Researcher: The target is the flagellar protein FliT from Pseudomonas: MSLAIQRIDEAREAMATALDNQDWDAIGPLDIACRLYIDEAMQEQPRNDYALRLSLEELLSFYGKLIYASRMQRNELAKKATRVKRSQKAANVYKLFG

The starting nanobody, numbered sequentially along its chain, is: QVQLVESGGGMVQPGGSLRLSCAASGFTFEDYRMSWVRRAPGKGPEWVSTIRALTGYTDYADSVKGRFTISRDNAKNTLYLQMNSLKPEDTALYYCAKGVTRSLSKPDYWGQGTQVTVSS

The predicted pose of the binder on its target:
């Protein structure tokens, strides 16, 4: 088993764990590490193309999930910001009447 | 929190069959490769089988090829091991493990195990 390919799989699973914990700060460094491991795996001689393809297919599918989750997180933060502004506005109106 | 709970072990005669189950919780099950590892009395851990997360590719230790079948049901968060043509050498405590490769890289987590005893 290629060490670089094994590290790709481990990085993907670490990002999956970060996503499960909503630990967005951990994702960036893991993505960077994963890209470096891909570069290493691509340059290996001999290269295990079958194992690399399996790992990259799983990684690509996971990045799709990650992008979707990121968009959902942004939408939830925007909704919370709107609710906070609405609640603040309602409280200010109450003070004027009270 | 991550929990893995194995079940389905028991006593069987040589040539018999058992189906092990592992109920998983506390993580997005479908994102992780899953493995069975066993520990015979007085011996260290032995990798048995792995199933990959998304591709579903399976791999087996030579000692169990053709007799054991690993599978997963991602909708039920459950890992399975169908064990056929059981031999006394298969007697061991069987563990479900998250993220283990056949090189026995340290798993992220594993369960309490379920005992399989094959005796004549």
């Amino acid at each position: 088993m290629s060490l670089a390919i094994q590290r790709i799989d481990e990085a993907r699973e670490a990002m999956a764990t970060a996503l499960d914990n909503q630990d967005w700060d951990a994702i960036g460094p893991l993505d960077i590490a994963c890209r470096l491991y891909i570069d290493e795996a691509m340059q290996e001689q001999p290269r295990n193309d079958y194992a690399l393809r399996l790992s990259l297919e799983e990684l690509l599918s996971f990045y799709g999930k990650l992008i979707y989750a990121s968009r959902m997180q942004r939408n939830e933060l925007a909704k919370k910001a709107t609710r906070v502004k609405r609640s603040q506005k309602a409280a200010n109106v109450y003070k004027l009447f009270g | 929190q991550v929990q893995l709970v194995e079940s389905g072990g028991g006593m069987v005669q040589p040539g018999g069959s058992l189906r092990l189950s592992c109920a998983a919780s506390g993580f997005t099950f479908e994102d992780y490769r899953m493995s069975w590892v066993r520990r015979a009395p007085g011996k260290g851990p032995e990798w048995v089988s792995t199933i990959r997360a998304l591709t579903g590719y399976t791999d087996y230790a030579d000692s169990v090829k053709g007799r054991f079948t690993i599978s997963r049901d991602n909708a039920k968060n459950t890992l399975y091991l169908q064990m056929n043509s059981l031999k006394p050498e298969d007697t061991a405590l069987y563990y479900c493990a998250k993220g283990v490769t056949r090189s026995l890289s340290k798993p992220d987590y594993w369960g309490q195990g379920t005992q399989v005893t094959v005796s004549s």

Modeller: All the structures and effects here come from computation, and none from experiment.

Researcher: In the binder's CDR2, Leu54 rests against target Glu58. How is binding affected by Leu54Gln?

Modeller: It isn't, really, in the prediction, so the starting design remains the parent. Gln54 still lies against Glu58 and adds a backbone hydrogen bond to it. This contact apparently doesn't require a hydrophobic side chain.

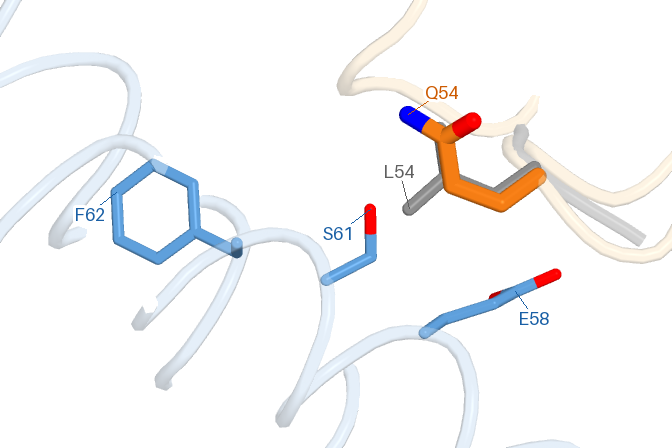
Leu54Gln beside target Glu58, Ser61 and Phe62, with the old side chain gray, the new one orange and target residues blue. These views use one predicted model apiece and draw its polar contacts as dashes; the discussion ignores those that don't recur across predictions.

Researcher: Thr28 in CDR1 hydrogen-bonds to target Asp20 through both backbone and side chain. Can you tell me whether Thr28Val improves affinity?

Modeller: No, predicted affinity is steady, and the parent stays. Valine is similar in size but lacks the hydroxyl, and only grazes target Asp20 and Lys65. That suggests the lost hydrogen bonds contribute little.

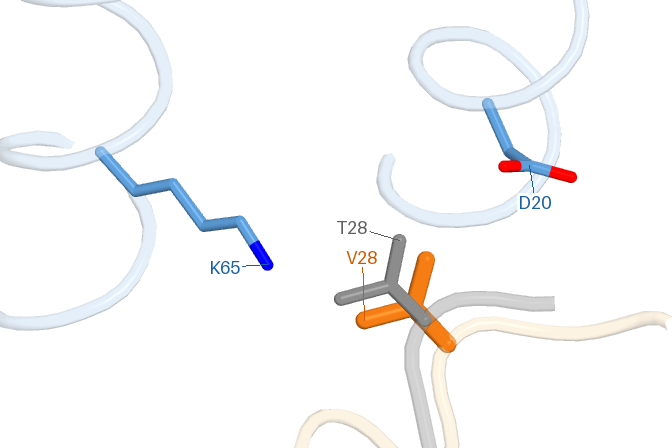
Thr28Val with target Asp20 and Lys65.

Researcher: Back at binder Leu54, against target Glu58, is Leu54Arg a neutral change for binding?

Modeller: Yes, it's computed to be neutral, and it isn't kept. Arginine forms no salt bridge with Glu58 and sits near the like charge of target Lys65, so its positive charge seems to buy nothing.

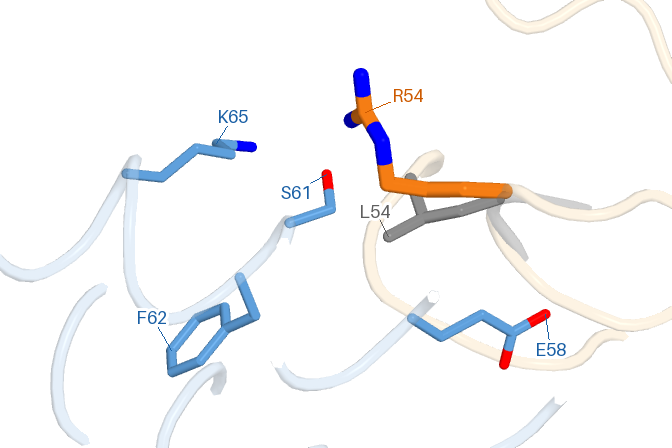
Leu54Arg with target Glu58, Ser61, Phe62 and Lys65.

Researcher: Thr55 in CDR2 touches the target's own Leu54 and Glu58, and hydrogen-bonds to that glutamate. What does Thr55Phe do to binding?

Modeller: It greatly weakens predicted binding, and the mutation is dropped. The binder can no longer be placed reliably, so the new contacts are unknown. A phenyl ring may be too bulky this close to the target helix.

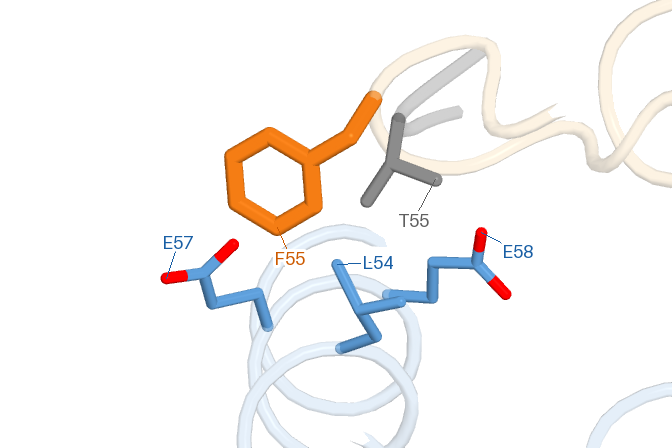
Thr55Phe laid onto the parent's pose, with target Leu54, Glu57 and Glu58.

Researcher: Ala53, also in CDR2, hardly reaches target Arg12 and Glu58. Does Ala53Leu improve affinity?

Modeller: Yes, predicted affinity improves, and this design becomes the parent. Leu53 nestles against both residues and makes a backbone hydrogen bond to Glu58. It probably fills space along the hydrocarbon stems of those charged side chains. The gain comes even though binder Thr55 loses its packing and side-chain hydrogen bond with Glu58.

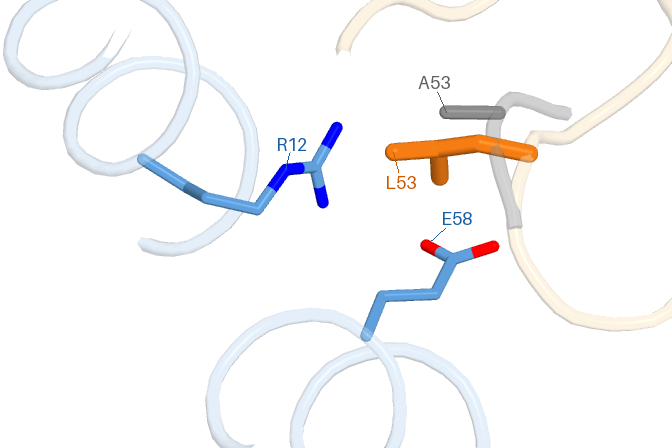
Ala53Leu with target Arg12 and Glu58.

Researcher: Asp31 in CDR1 forms a salt bridge with target Lys65. Is Asp31Phe neutral as far as binding goes?

Modeller: Yes, neutral as modelled, so the parent keeps aspartate. Phe31 lies against target Ala16, Phe62 and Lys65, with a backbone hydrogen bond to Arg12. The added packing may roughly repay the lost salt bridge.

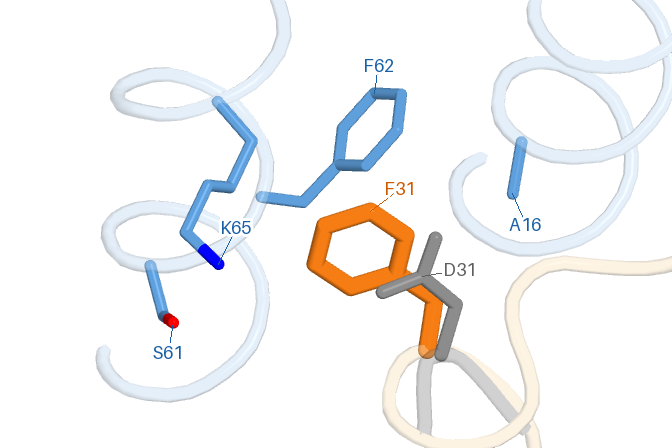
Asp31Phe with target Ala16, Ser61, Phe62 and Lys65.

Researcher: The binder's new Leu53 sits against target Arg12 and Glu58. How is binding affected by Leu53Lys?

Modeller: Very negatively, by prediction, so leucine stays. Lysine keeps the packing and backbone hydrogen bond with Glu58, but gains no salt bridge and loses the Arg12 contact. A positive charge is probably unwelcome beside that arginine.

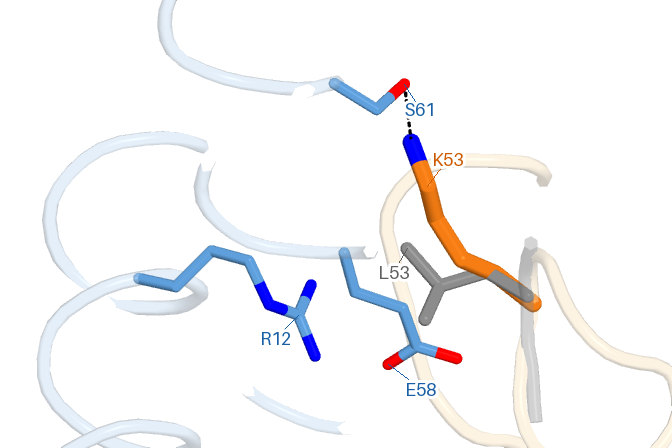
Leu53Lys with target Arg12, Glu58 and Ser61.

Researcher: Asp108 in CDR3 has no consistent contact with the target in the parent. Can you tell me whether Asp108Gly improves affinity?

Modeller: Yes, computed affinity improves, and the mutation joins Ala53Leu in the parent. Glycine makes no lasting contact either, so direct contacts don't explain it. In the starting design Asp108 lies near target Glu13, so relief of charge repulsion is one possibility.

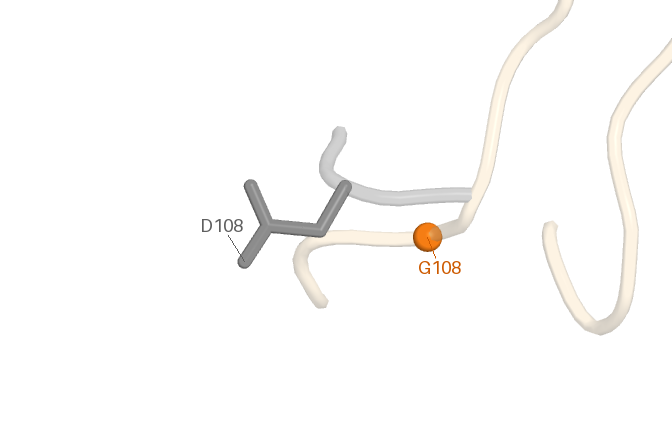
Asp108Gly, with the old binder laid onto the new pose and no target residue close enough to draw.

Researcher: Binder Asp31 now touches target Ala16 and pairs with Lys65, while binder Leu54 lies against target Glu57 and Glu58, with a backbone hydrogen bond to the latter. Is combining Asp31Phe and Leu54Tyr neutral?

Modeller: No, it's predicted to be highly detrimental, and neither is kept. Phe31 meets target Ala16, Phe62 and Lys65, Tyr54 retains only packing with Glu58, and binder Arg33 stops packing against target Asp9. Asp31Phe alone is neutral in an earlier parent, which casts suspicion on the tyrosine or on having both rings at once, without settling which.

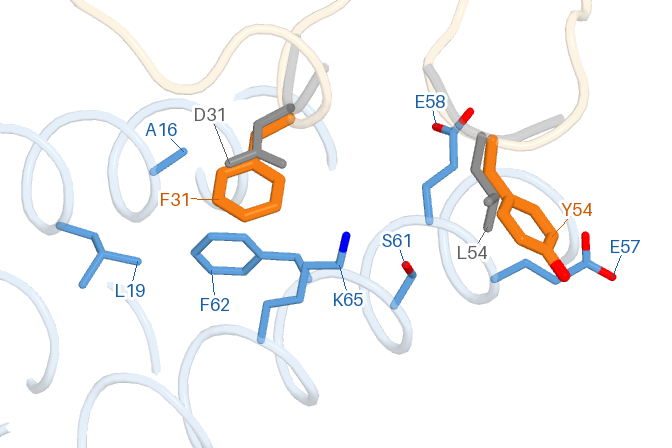
Asp31Phe and Leu54Tyr with target residues including Ala16, Glu57, Glu58, Phe62 and Lys65.

Researcher: Gly99 in CDR3 just brushes target Glu13. How does binding respond to Gly99Lys?

Modeller: Negatively, in the prediction, so glycine stays. Lysine only skims target Glu13 and Thr17 and forms no salt bridge. It may crowd the loop or restrict its shape while offering little in return.

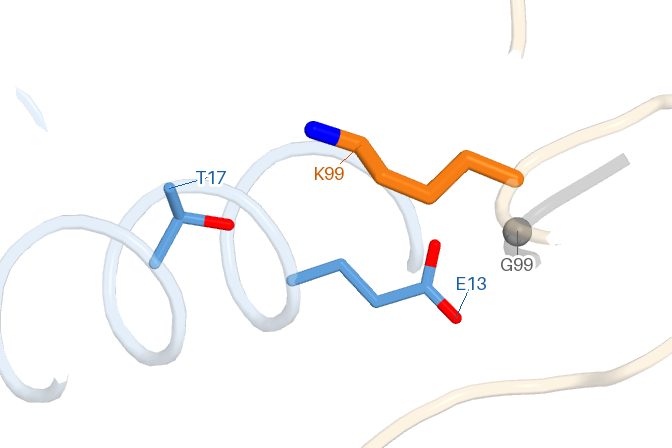
Gly99Lys with target Glu13 and Thr17.

Researcher: Glu30 in CDR1 makes a salt bridge with target Lys65, and binder Leu53 leans on target Arg12 and Glu58. Do Glu30Gln and Leu53Lys together improve affinity?

Modeller: No, predicted affinity drops sharply, and the parent is unchanged. No dependable bound arrangement emerges. Leu53Lys is very damaging by itself in an earlier parent and could account for this, so the cost of removing Glu30's charge is unknown.

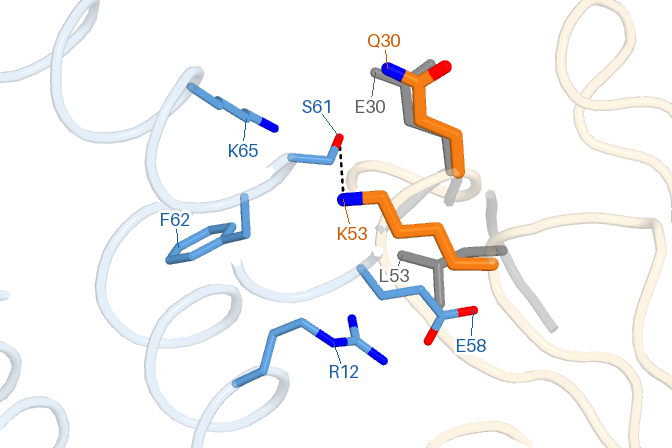
Glu30Gln and Leu53Lys with target Arg12, Glu58, Ser61, Phe62 and Lys65.

Researcher: In CDR1, Tyr32 covers target Glu13 and Ala16 and hydrogen-bonds to Thr17 and Asp20. Its neighbor Arg33 forms salt bridges with target Asp9 and Glu13. Is Tyr32Trp with Arg33Tyr a neutral change?

Modeller: No, it's computed to be severely detrimental, and both are discarded. The binder's placement becomes uncertain. Losing the arginine's salt bridges is a plausible cause, as is tryptophan's bulk, but this design can't separate them.

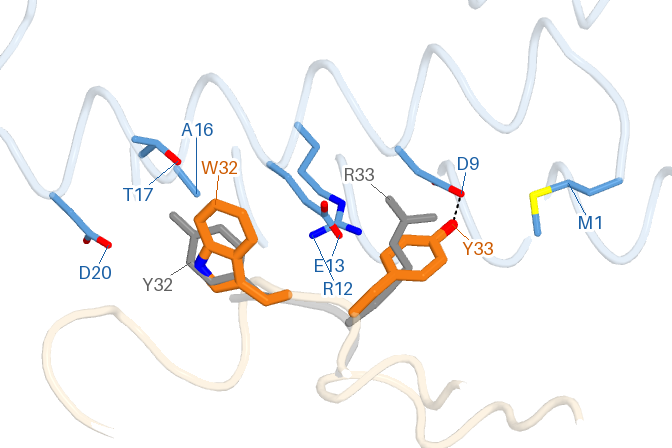
Tyr32Trp and Arg33Tyr with target residues including Asp9, Glu13, Ala16, Thr17 and Asp20.

Researcher: In CDR2, Leu54 contacts target Glu57 and Glu58, and Thr55 rests on the target's Leu54. How is binding affected by Leu54Ile plus Thr55Pro?

Modeller: Very negatively, as modelled, so the parent stands. There's no trustworthy complex from which to read contacts. Proline constrains the backbone and removes its amide hydrogen, while isoleucine branches close to the backbone, so either could distort the loop.

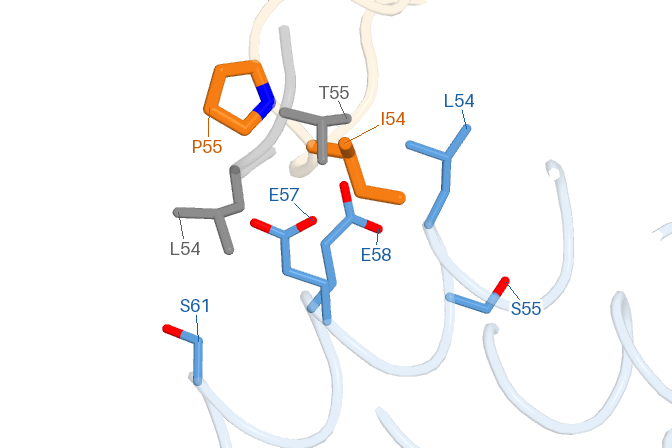
Leu54Ile and Thr55Pro laid onto the parent's pose, with target Leu54, Ser55, Glu57, Glu58 and Ser61.

Researcher: Binder Tyr32 still sits on target Glu13 and Ala16 and hydrogen-bonds to Thr17 and Asp20, while Pro107 in CDR3 has no stable target contact. Do Tyr32Phe and Pro107Ser improve affinity?

Modeller: Yes, predicted affinity improves, and both enter the parent. Phe32 gives up the hydrogen bonds and lies across Glu13, Ala16 and Thr17, while Ser107 makes no regular contact. A plain ring may suit the alanine and threonine methyl groups, or serine may relax CDR3. Neither mutation can be credited alone.

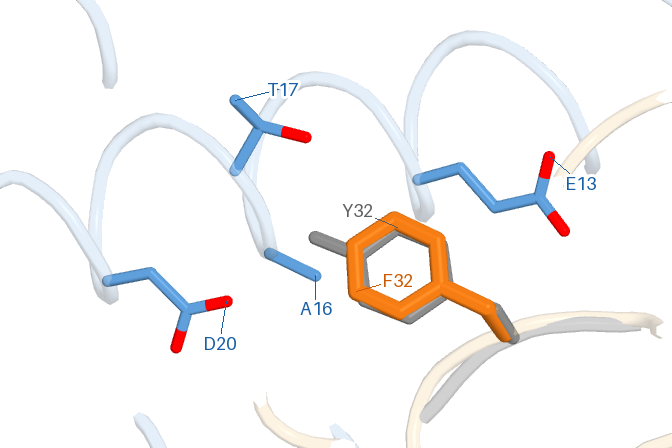
Tyr32Phe with target Glu13, Ala16, Thr17 and Asp20.

Researcher: Binder Asp31 touches target Ala16 and pairs with Lys65, but is also near the like charge of target Asp20. Is Asp31Leu neutral for binding?

Modeller: No, it's predicted to be strongly detrimental, and aspartate stays. The design has no reliable docked position. Losing the salt bridge is unlikely to be the whole reason, since phenylalanine is tolerated here in an earlier parent. Perhaps leucine can't supply the ring's compensating packing, or this parent depends more on the charge pair.

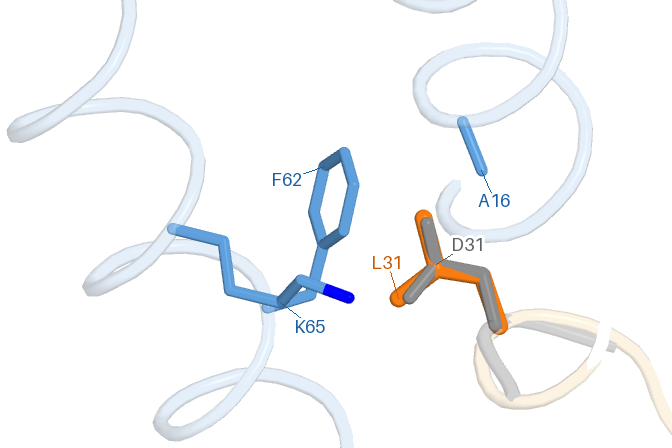
Asp31Leu laid onto the parent's pose, with target Ala16, Phe62 and Lys65.

Researcher: Binder Thr28 retains its hydrogen bonds to target Asp20. What does Thr28Phe do to binding?

Modeller: It makes predicted binding much weaker, so threonine stays. Phe28 presses on Asp20 without hydrogen bonding. Elsewhere, binder Asp31 loses contact with target Ala16, and binder Leu54 with target Glu57. Since valine sheds the same hydrogen bonds harmlessly in the starting design, the likelier problem is bulk shifting the binder.

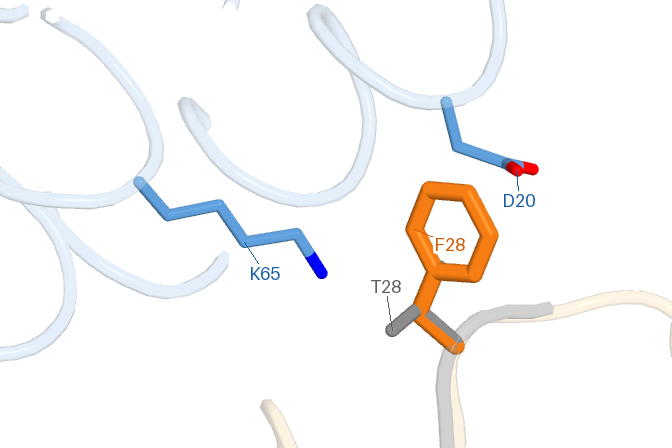
Thr28Phe with target Asp20 and Lys65.

Researcher: Which design is best overall?

Modeller: The one carrying Tyr32Phe, Ala53Leu, Pro107Ser and Asp108Gly. It's predicted to bind far better than the starting design, and its interface is modelled with confidence. Its sequence is: QVQLVESGGGMVQPGGSLRLSCAASGFTFEDFRMSWVRRAPGKGPEWVSTIRLLTGYTDYADSVKGRFTISRDNAKNTLYLQMNSLKPEDTALYYCAKGVTRSLSKSGYWGQGTQVTVSS

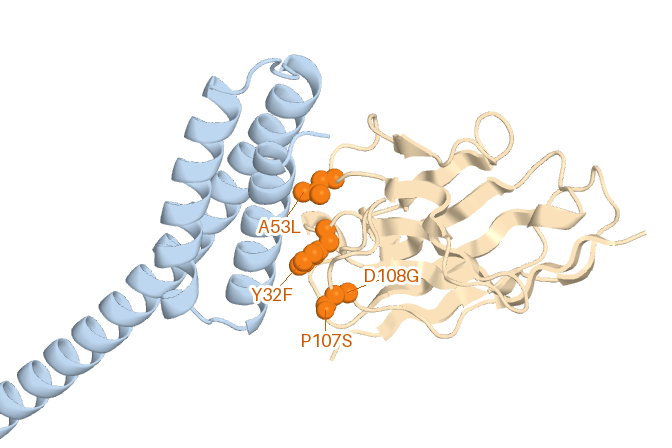
The whole final complex, with the target pale blue, the binder pale orange and side chains that differ from the start as orange spheres.

Researcher: What does this target want from a binder?

Modeller: The predictions favor meeting its largely acidic helical surface with CDR1 and CDR2, using well-placed charges and close-fitting nonpolar groups. Binder Arg33 pairs with target Asp9 and Glu13, binder Arg52 with target Asp9 and Glu58, and the binder's acidic Glu30 and Asp31 with target Lys65. Binder Tyr57 covers target Tyr50 and Leu54, though its role, like Arg52's, is inferred from contacts alone.

The clearest packing preference is for leucine at binder position 53, against target Arg12 and Glu58. Glycine is favored over aspartate at 108, and phenylalanine at 32 is favored together with serine at 107. On the binder, position 28 suits a small side chain, 31 accepts aspartate or, in one parent, phenylalanine, and 54 tolerates glutamine or arginine without gain.

The predictions argue against lysine at binder positions 53 and 99, phenylalanine at 28 and 55, and leucine at 31. They also disfavor Asp31Phe with Leu54Tyr, Tyr32Trp with Arg33Tyr, and Leu54Ile with Thr55Pro. Acidic as this surface is, none of the added positive side chains improves predicted binding, so local fit appears to matter more than simply adding opposite charge.